# Reading an antibody interface on a plant SCP domain, one mutant at a time

The target was an SCP domain-containing protein from a flowering plant (Pentapetalae), and the binder was an antibody Fv.

Target sequence: MQISSGHGHKSAAAGLLLALLLISSGATTDRSDGAATSSVAVASATAASKRVHKGAPIAAAQFMGPQNAARAALNMPPLRWDGRLAAYASRYAAQRKWDCELVHSNGPYGENIFWGSGDGWTPAQAASAWVGERRWYSYWSNSCAGDQDCGHYTQIVWRGTKRVGCARVVCSGGQGVFMTCNYDPPGNYVGERPY

Starting Fv: VH: QVQLVQSGAEVKKPGASVKVSCKASGYTFTSYLINWVRQAPGQGLEWIGVIDPKDGDTWLDQKFKDRVTITVDKSTSTAYMELSSLRSEDTAVYYCARRKNPYAPFDYWGQGTLVTVSS VL: EIVLTQSPATLSLSPGERATLSCRASESLNYRGIDALNWFQQKPGQPPKLLIHAASTLQSGVPSRFSGSGSGTDFTLTISSLEPEDFAVYFCQQSRGSTYTFGGGTKVEIK

Backbone model:
């Protein structure tokens, strides 16, 4: 995990805006019908420009590839792409284009969000960043090491989750890329293991 | 050197439409967002919406989404705001203003266009 | 939607006096270490003029008697010693969310 400080100093960064991992405790769900929430991932700005055919098929494969690889490693059924979840994600991302904020939609789905500086971040990179939290996750204690957040990973490998839909937007002014994935049924219920 | 020059005052009847122009000069038109803001006589400022001239995408305040269309003409570096189904409470000075990106302030404003809606 | 509440609505003062104007936001305007709160001056018949951005950063060409302070939800514009040209309406404006809002304004008028 890489964190860029945002605590009110006005110092100019050396021209590279580092991707932020904004850890929200929103990766929790109450059994009483609370909305599941997920955390933000931050990744380095190393993306190469990649031509994309149509939005849905190519972008969907890039989002799902790393996530379904993680599920396959645990002998789980793959997540299936859901057009309604993708439409929800697309509508939400369209709003975030104008503020580029790492804010959950607070809808009825599980949700993973991502921001990276610059305009070159790919869906596969966002998904890989979320899956990479596995290195800090302890299944036995159902906990995350130190100050890390594992909630993106645990949502991805949540056995009860069946469907996913995602979207990517380049923020206005080209300052960053916002991505979001929504999951149904939601995961990350407080006190429950993902598998 | 940066200028935003708006079209002249308009008098309209209820139910009509008005289209206000905002011609930009002195900077790269596609590098800044164009926002529209209005001010009723003696009142505060009310944000209407924004357009990204690079791709034509817009975002509108919910109260205006069904009546406002914001467009650009890149070849003339001009933004337009059209407000339809005019009512007397739409009487206001309409401003265009630019900003660099989502968190940047409105650093330059047009001179304003008075739109008067009267029967 | 982020609501901005300015107080007082009117501030009656004489030249040379100190003016203190308040702006309160319905939620934090701090994002990634930046407080996205701007201050504008408006005189009759003119568009707003930007004075301060990012809560405390003075715009080029604005006199040093203007200063901004505060963070999170509570912000202040201070004019250390009022000049005749400072009698105007002052607005705060937030640029954090996807929709922008303005405060209702504080009219600074001559006593």
């Amino acid at each position: 995990m890489q964190i860029s400080s945002g605590h009110g100093h006005k110092s100019a960064a050396a021209g590279l805006l580092l991707a932020l991992l904004l850890i929200s405790s929103g990766a929790t769900t109450d059994r009483s019908d609370g909305a599941a929430t997920s955390s933000v991932a931050v990744a380095s700005a190393t993306a190469a420009s990649k031509r994309v055919h149509k939005g849905a098929p190519i972008a969907a494969a890039q989002f799902m590839g790393p996530q379904n690889a993680a599920r396959a490693a645990l002998n789980m059924p793959p997540l299936r792409w859901d057009g309604r979840l993708a439409a929800y994600a697309s509508r939400y991302a369209a709003q975030r284009k104008w503020d580029c904020e790492l804010v959950h939609s607070n809808g009825p789905y599980g949700e993973n969000i991502f921001w990276g500086s610059g305009d070159g971040w790919t869906p596969a990179q966002a998904a890989s960043a979320w899956v990479g939290e596995r290195r800090w996750y302890s299944y036995w204690s159902n906990s995350c090491a130190g100050d890390q957040d594992c909630g993106h990973y645990t949502q991805i490998v949540w056995r009860g989750t069946k469907r996913v839909g995602c979207a990517r937007v380049v923020c206005s002014g080209g300052q960053g890329v916002f991505m979001t994935c929504n999951y149904d049924p939601p995961g990350n219920y407080v006190g429950e293991r993902p598998y | 050197q940066v200028q935003l020059v708006q079209s002249g005052a308009e008098v309209k009847k209820p139910g009509a439409s008005v289209k206000v122009s905002c011609k930009a000069s002195g900077y790269t038109f596609t590098s800044y967002l164009i926002n529209w803001v209005r001010q009723a006589p003696g009142q505060g400022l009310e944000w209407i919406g924004v357009i990204d001239p690079k791709d034509g995408d817009t975002w509108l305040d919910q109260k205006f989404k069904d009546r406002v269309t914001i467009t650009v003409d890149k070849s003339t570096s001009t933004a337009y705001m059209e407000l339809s189904s005019l009512r007397s409470e739409d009487t206001a000075v309409y401003y265009c203003a630019r900003r660099k990106n989502p968190y940047a302030p409105f650093d330059y404003w047009g001179q304003g266009t008075l739109v008067t809606v009267s029967s | 939607e982020i609501v901005l509440t300015q107080s007082p609505a009117t501030l009656s003062l004489s030249p040379g006096e100190r003016a203190t104007l308040s702006c309160r936001a319905s939620e934090s305007l701090n994002y990634r270490g930046i407080d996205a709160l701007n201050w504008f001056q408006q005189k009759p018949g003119q568009p707003p003029k930007l004075l301060i951005h990012a809560a405390s950063t003075l715009q080029s060409g604005v006199p040093s008697r203007f200063s901004g302070s505060g963070s999170g939800t509570d912000f202040t514009l201070t004019i250390s010693s009022l000049e005749p040209e400072d009698f105007a309406v002052y607005f705060c404006q937030q640029s954090r969310g996807s929709t922008y809002t303005f405060g209702g304004g504080t009219k600074v008028e001559i006593k």

The target site comprised a helical stretch carrying Gln95, Lys97, Trp98 and Asp99, the following loop with Glu101, and another loop around Ser172. Numbering runs sequentially along each chain, without an antibody scheme. All structures and binding effects here were predicted; none were measured.

## Mutant 1

Proline in place of heavy-chain Val50, with asparagine in place of light-chain Arg32, reduced predicted binding sharply relative to the starting design. Val50 had rested against target Trp98, and Arg32 against target Trp115. No reliable pose emerged, but proline may have distorted the strand supporting Val50's contact.

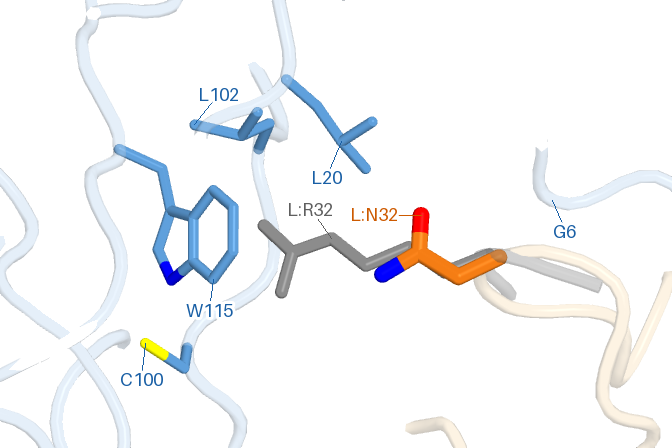
Light-chain Arg32 to asparagine, overlaid on the earlier pose near target Trp115 (old side chain gray, new orange, target blue). Dashes in these pictures mark polar contacts in a single prediction; the description keeps to bonds found in a majority of the models.

## Mutant 2

With arginine in place of light-chain Gly97 and asparagine in place of light-chain Ser98, predicted affinity fell steeply. Gly97 had grazed target Trp98, Asp99 and Glu101, while Ser98's backbone hydrogen-bonded to Asp99. The mutant's placement was uncertain; arginine may have been too bulky there.

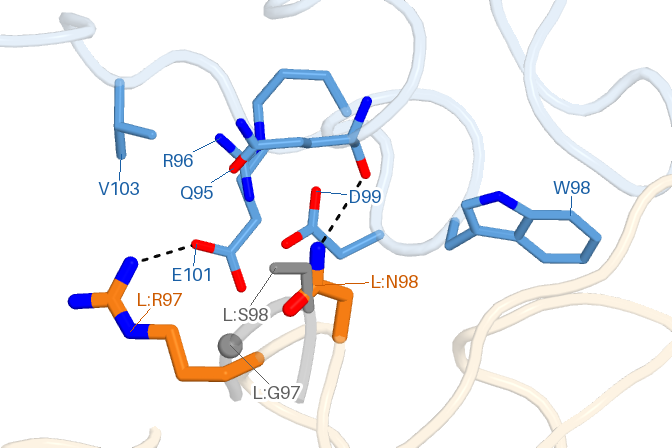
Light-chain Arg97 and Asn98 substitutions, with target Trp98, Asp99 and Glu101.

## Mutant 3

Putting tyrosine in place of heavy-chain Asp52 was expected to make binding much weaker. Asp52 had packed against target Trp98. An aromatic neighbor often suits tryptophan, but no dependable complex was obtained to explain the loss.

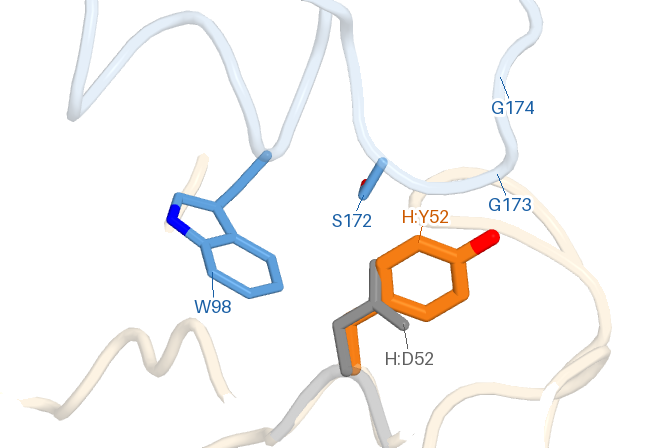
Heavy-chain Asp52 to tyrosine, overlaid on the earlier pose near target Trp98 and Ser172.

## Mutant 4

Histidine in place of heavy-chain Leu33, plus tryptophan in place of light-chain Asp35, greatly reduced modelled engagement. Leu33 had leaned on target Ser172, whereas Asp35 had no consistent contact. Either ring could have crowded its surroundings, though the pose was too uncertain to tell.

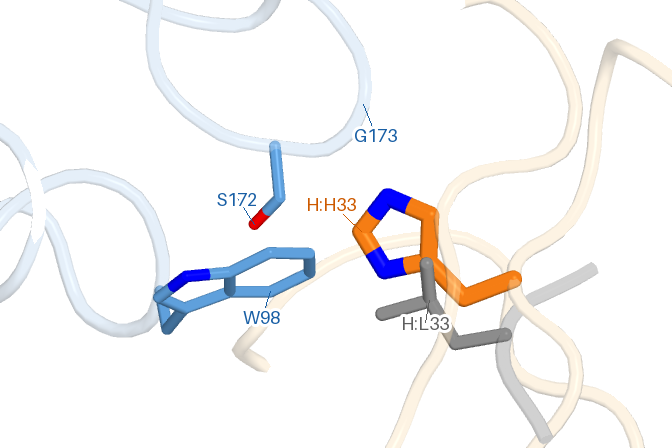
Heavy-chain Leu33 to histidine, with target Trp98, Ser172 and Gly173.

## Mutant 5

The heavy chain received phenylalanine in place of Asp52, glycine in place of Thr58, arginine in place of Lys100 and asparagine in place of Pro102. Predicted affinity dropped far below the working design's, with no credible pose. Pro102 had nestled among target Trp98, Asp99, Ser172 and Gln175, so losing its rigid ring was one plausible cause among four.

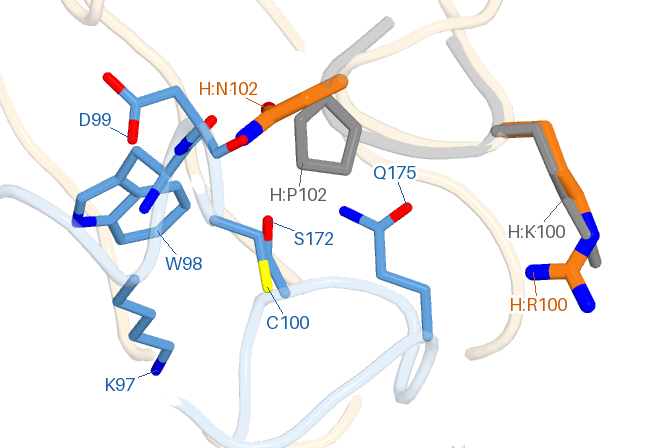
Heavy-chain Asn102 and Arg100 substitutions, overlaid on the earlier pose near target Trp98, Asp99 and Ser172.

## Mutant 6

Lysine went in place of heavy-chain Asp57, while the light chain took serine in place of both Gly33 and Arg96, and threonine in place of Ser98. Binding was expected to be much weaker. No trustworthy pose resulted, but the substitutions removed two salt bridges: Asp57 to target Lys97, and Arg96 to target Glu101. The new lysine might also have repelled Lys97.

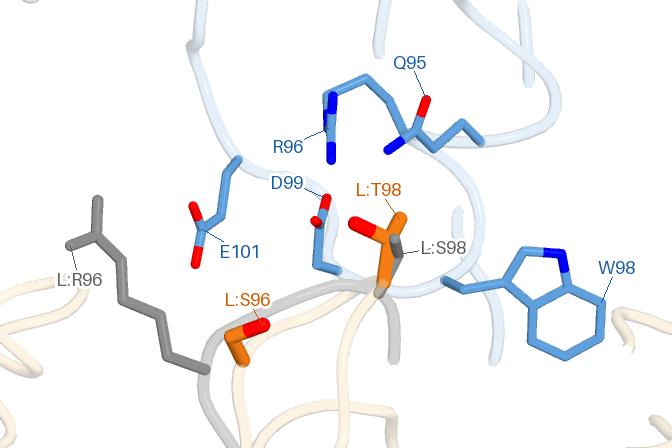
Light-chain Thr98 and Ser96 substitutions, overlaid on the earlier pose near target Asp99 and Glu101.

## Mutant 7

Arginine in place of light-chain Tyr31 cut predicted engagement severely. Tyr31 had lain against target Glu101. Arginine offered a complementary charge yet yielded no convincing complex, suggesting that the flat ring mattered more.

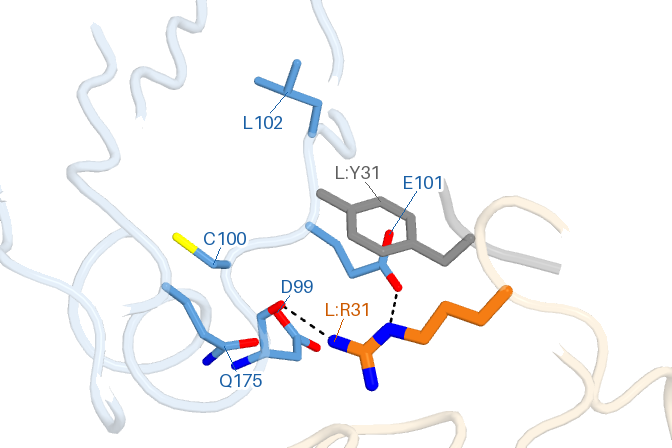
Light-chain Tyr31 to arginine, with target Glu101 and Leu102.

## Mutant 8

With leucine in place of heavy-chain Trp59, predicted affinity was about unchanged, and the substitution was not kept. Trp59 had covered target Gln95 and Trp98; leucine reached only Trp98. The pose shifted, with heavy-chain Asn101 meeting target Gln175 and heavy-chain Tyr103 losing its packing on target Asp99. A smaller hydrophobe apparently sufficed.

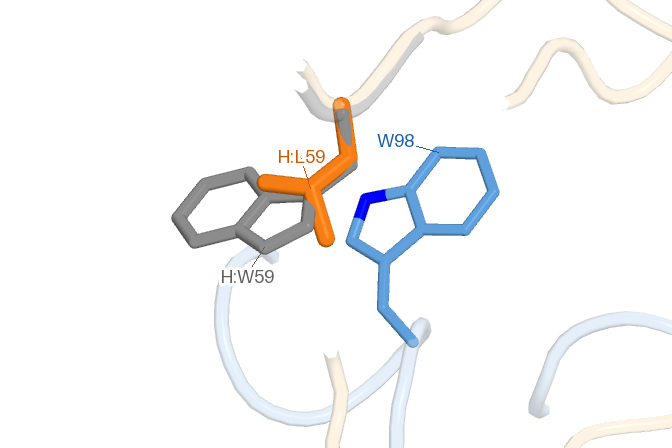
Heavy-chain Trp59 to leucine beside target Trp98, with the old binder overlaid on the new pose.

## Mutant 9

Glycine in place of heavy-chain Asn101 was expected to tighten binding, and this became the working design. Asn101 had brushed target Ser172; glycine brushed Gln175 too. Heavy-chain Pro102 and Tyr103 stopped packing on target Trp98 and Asp99, respectively. The contacts did not explain the gain, though glycine may have relieved strain in CDR-H3.

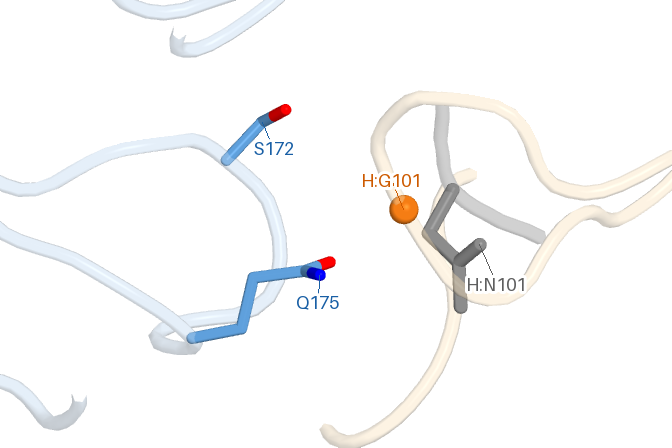
Heavy-chain Asn101 to glycine, with target Ser172 and Gln175.

## Mutant 10

Glycine in place of both heavy-chain Asp55 and light-chain Ser98 lowered modelled engagement drastically, leaving the pose unresolved. In the working design, Asp55 formed a salt bridge with target Lys97, and Ser98 hydrogen-bonded to target Gln95. Stripping both polar side chains probably removed useful anchors.

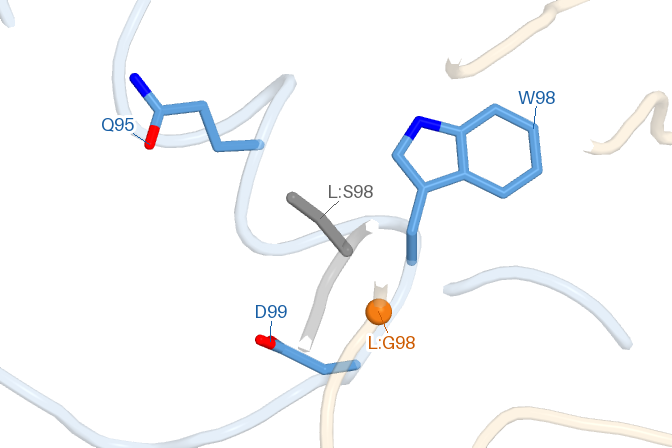
Light-chain Ser98 to glycine, with target Gln95, Trp98 and Asp99.

## Mutant 11

With proline in place of heavy-chain Asp52 and arginine in place of light-chain Tyr31, predicted affinity was greatly diminished. No firm pose was found. Asp52 had contacted target Trp98, and Tyr31 had both packed on target Glu101 and hydrogen-bonded to the backbone of target Leu102. Given mutant 7, the arginine alone could have been responsible.

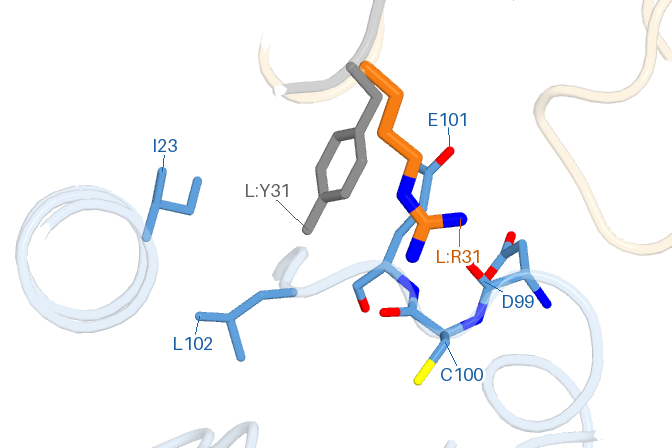
Light-chain Tyr31 to arginine, overlaid on the earlier pose near target Glu101 and Leu102.

## Mutant 12

Adding serine in place of heavy-chain Thr58 and tyrosine in place of light-chain Arg32 was expected to weaken binding. Like their predecessors, serine skimmed target Trp98 and tyrosine packed on target Trp115. Heavy-chain Trp59 lost target Gln95, but that contact had seemed dispensable in mutant 8, so the cause stayed unclear.

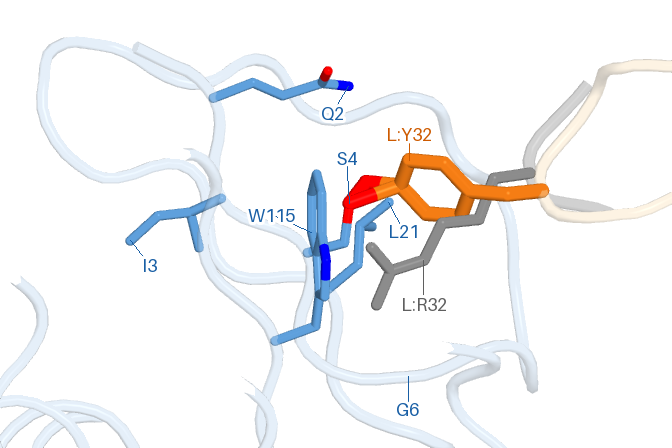
Light-chain Arg32 to tyrosine near target Trp115, with the old binder overlaid on the new pose.

## Mutant 13

Threonine in place of heavy-chain Gly101, with leucine in place of light-chain Tyr100, reduced predicted engagement. Gly101's glancing contacts with target Ser172 and Gln175 disappeared, as did Tyr100's with target Trp98. Heavy-chain Pro102 traded target Asp99 for Trp98. This fitted a preference for glycine at 101, although the leucine may have contributed.

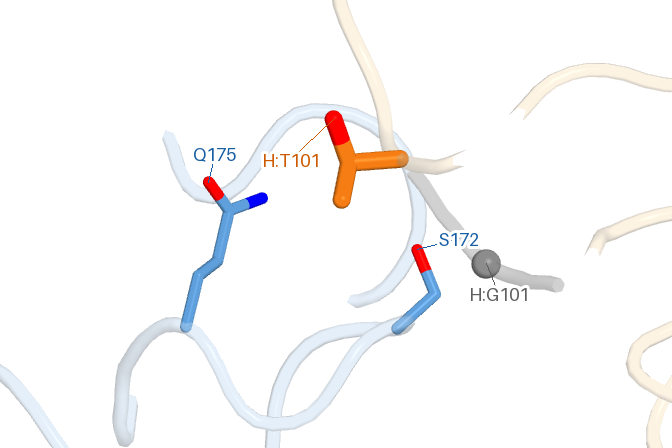
Heavy-chain Gly101 to threonine, with target Ser172 and Gln175.

## Mutant 14

With tyrosine in place of heavy-chain Asp52, now on the Gly101 background, predicted affinity fell a long way. Asp52 had still been packing on target Trp98, and as in mutant 3, tyrosine gave no interpretable pose.

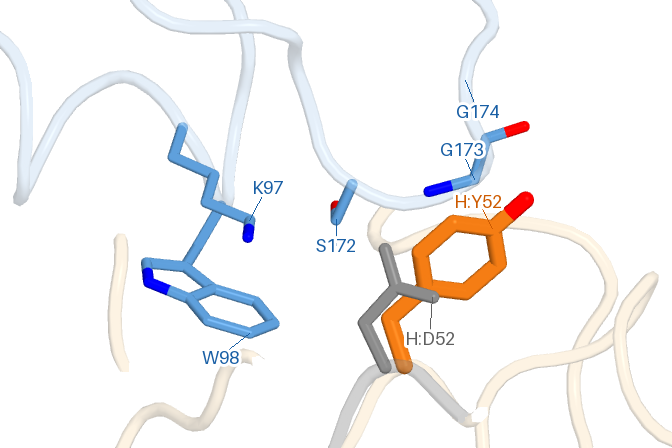
Heavy-chain Asp52 to tyrosine, overlaid on the earlier pose near target Trp98, Ser172 and Gly174.

## Mutant 15

The heavy chain took serine in place of Asp52 and tyrosine in place of Trp59; the light chain took leucine in place of Arg32 and arginine in place of Gly97. Binding was expected to be far weaker. Arg32 had contacted target Trp115, and the other three had bordered target Trp98. Without a reliable pose, no single cause could be identified.

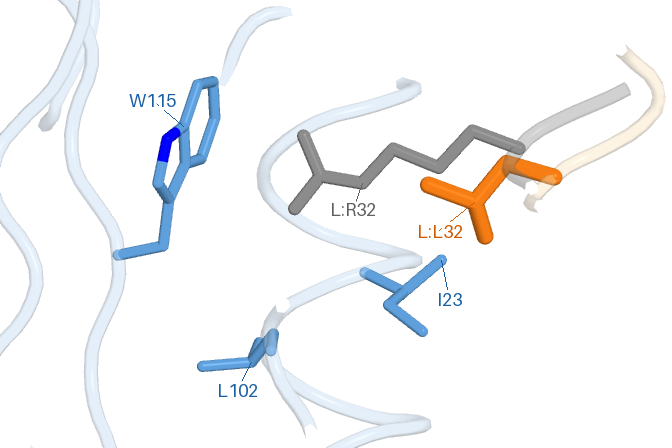
Light-chain Arg32 to leucine, overlaid on the earlier pose near target Leu102 and Trp115.

## Mutant 16

Tyrosine in place of heavy-chain Asp52, with arginine in place of heavy-chain Ala104, improved predicted engagement, and both were carried forward. Tyr52 kept the contact with target Trp98, extended to target Ser172 and Gly173, and hydrogen-bonded to the backbone of target Gly174. Its length apparently let it span helix and loop.

Arg104 was the only difference from mutant 14, yet like alanine it made no lasting target contact. It may have helped indirectly by shaping CDR-H3.

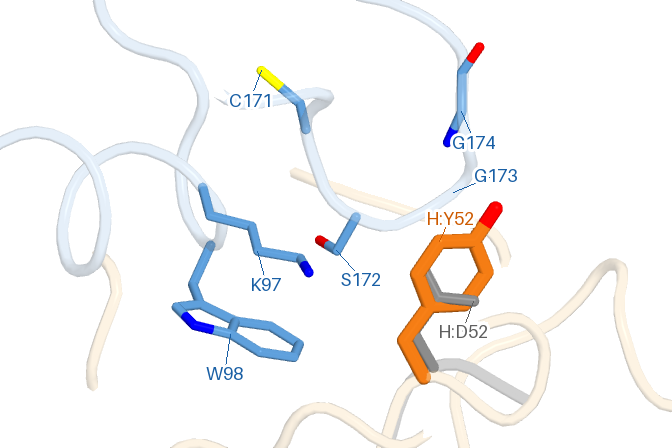
Heavy-chain Asp52 to tyrosine, with target Trp98, Ser172, Gly173 and Gly174.

## Mutant 17

The heavy chain received glycine in place of Tyr103 and leucine in place of Phe106; the light chain received serine in place of Ala36 and histidine in place of Gln59. Predicted affinity improved, and all four were kept. None of these positions held a stable target contact just before or after. Light-chain Arg32 and Ser98 stopped packing on target Trp115 and Asp99, respectively, so contacts left the gain unexplained.

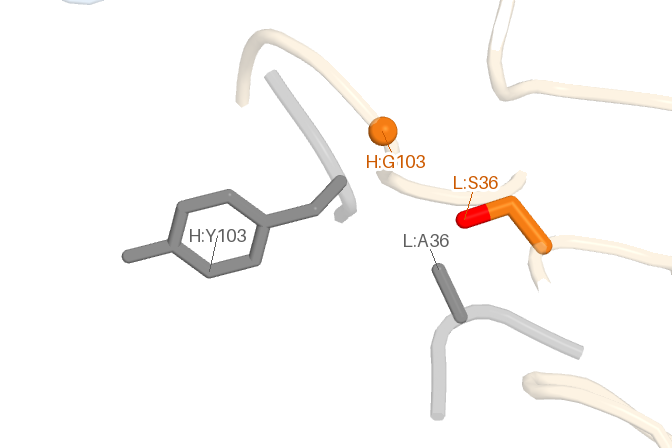
Heavy-chain Tyr103 to glycine and light-chain Ala36 to serine, with no target residue close enough to show.

## What the predictions favored

Mutant 17, which also carried the substitutions from mutants 9 and 16, was the best design. Its modelled interface was well defined, and its predicted binding was far better than the starting design's.

Final Fv: VH: QVQLVQSGAEVKKPGASVKVSCKASGYTFTSYLINWVRQAPGQGLEWIGVIYPKDGDTWLDQKFKDRVTITVDKSTSTAYMELSSLRSEDTAVYYCARRKGPGRPLDYWGQGTLVTVSS VL: EIVLTQSPATLSLSPGERATLSCRASESLNYRGIDSLNWFQQKPGQPPKLLIHAASTLHSGVPSRFSGSGSGTDFTLTISSLEPEDFAVYFCQQSRGSTYTFGGGTKVEIK

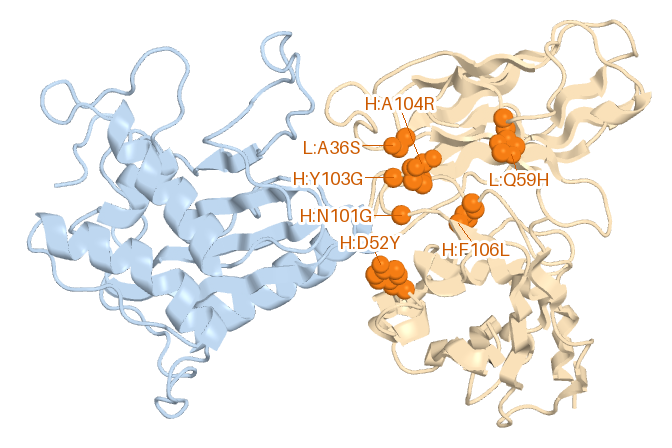
The final complex, with the target pale blue, the binder pale orange and substituted side chains as orange spheres.

The predictions favored surrounding target Trp98 with hydrophobic and aromatic side chains: heavy-chain Leu33, Val50, Tyr52, Trp59 and Pro102. Leucine was tolerated at 59 when tested. Tyr52 also reached the target's Gly174 backbone, but helped only in the company of heavy-chain Arg104.

Around that core, they favored acidic heavy-chain Asp55 and Asp57 facing target Lys97, and basic light-chain Arg96 facing target Glu101. Light-chain Tyr31 supplied a ring against Glu101 and a hydrogen bond to the target's Leu102 backbone, while the small, polar light-chain Ser98 bonded to target Gln95. Glycine suited heavy-chain position 101.

The clearest things to avoid were arginine at light-chain 31 and tyrosine at heavy-chain 52 without its partner. Removing the salt bridges or putting arginine at light-chain 97 also looked unfavorable, though those changes were only tested alongside others.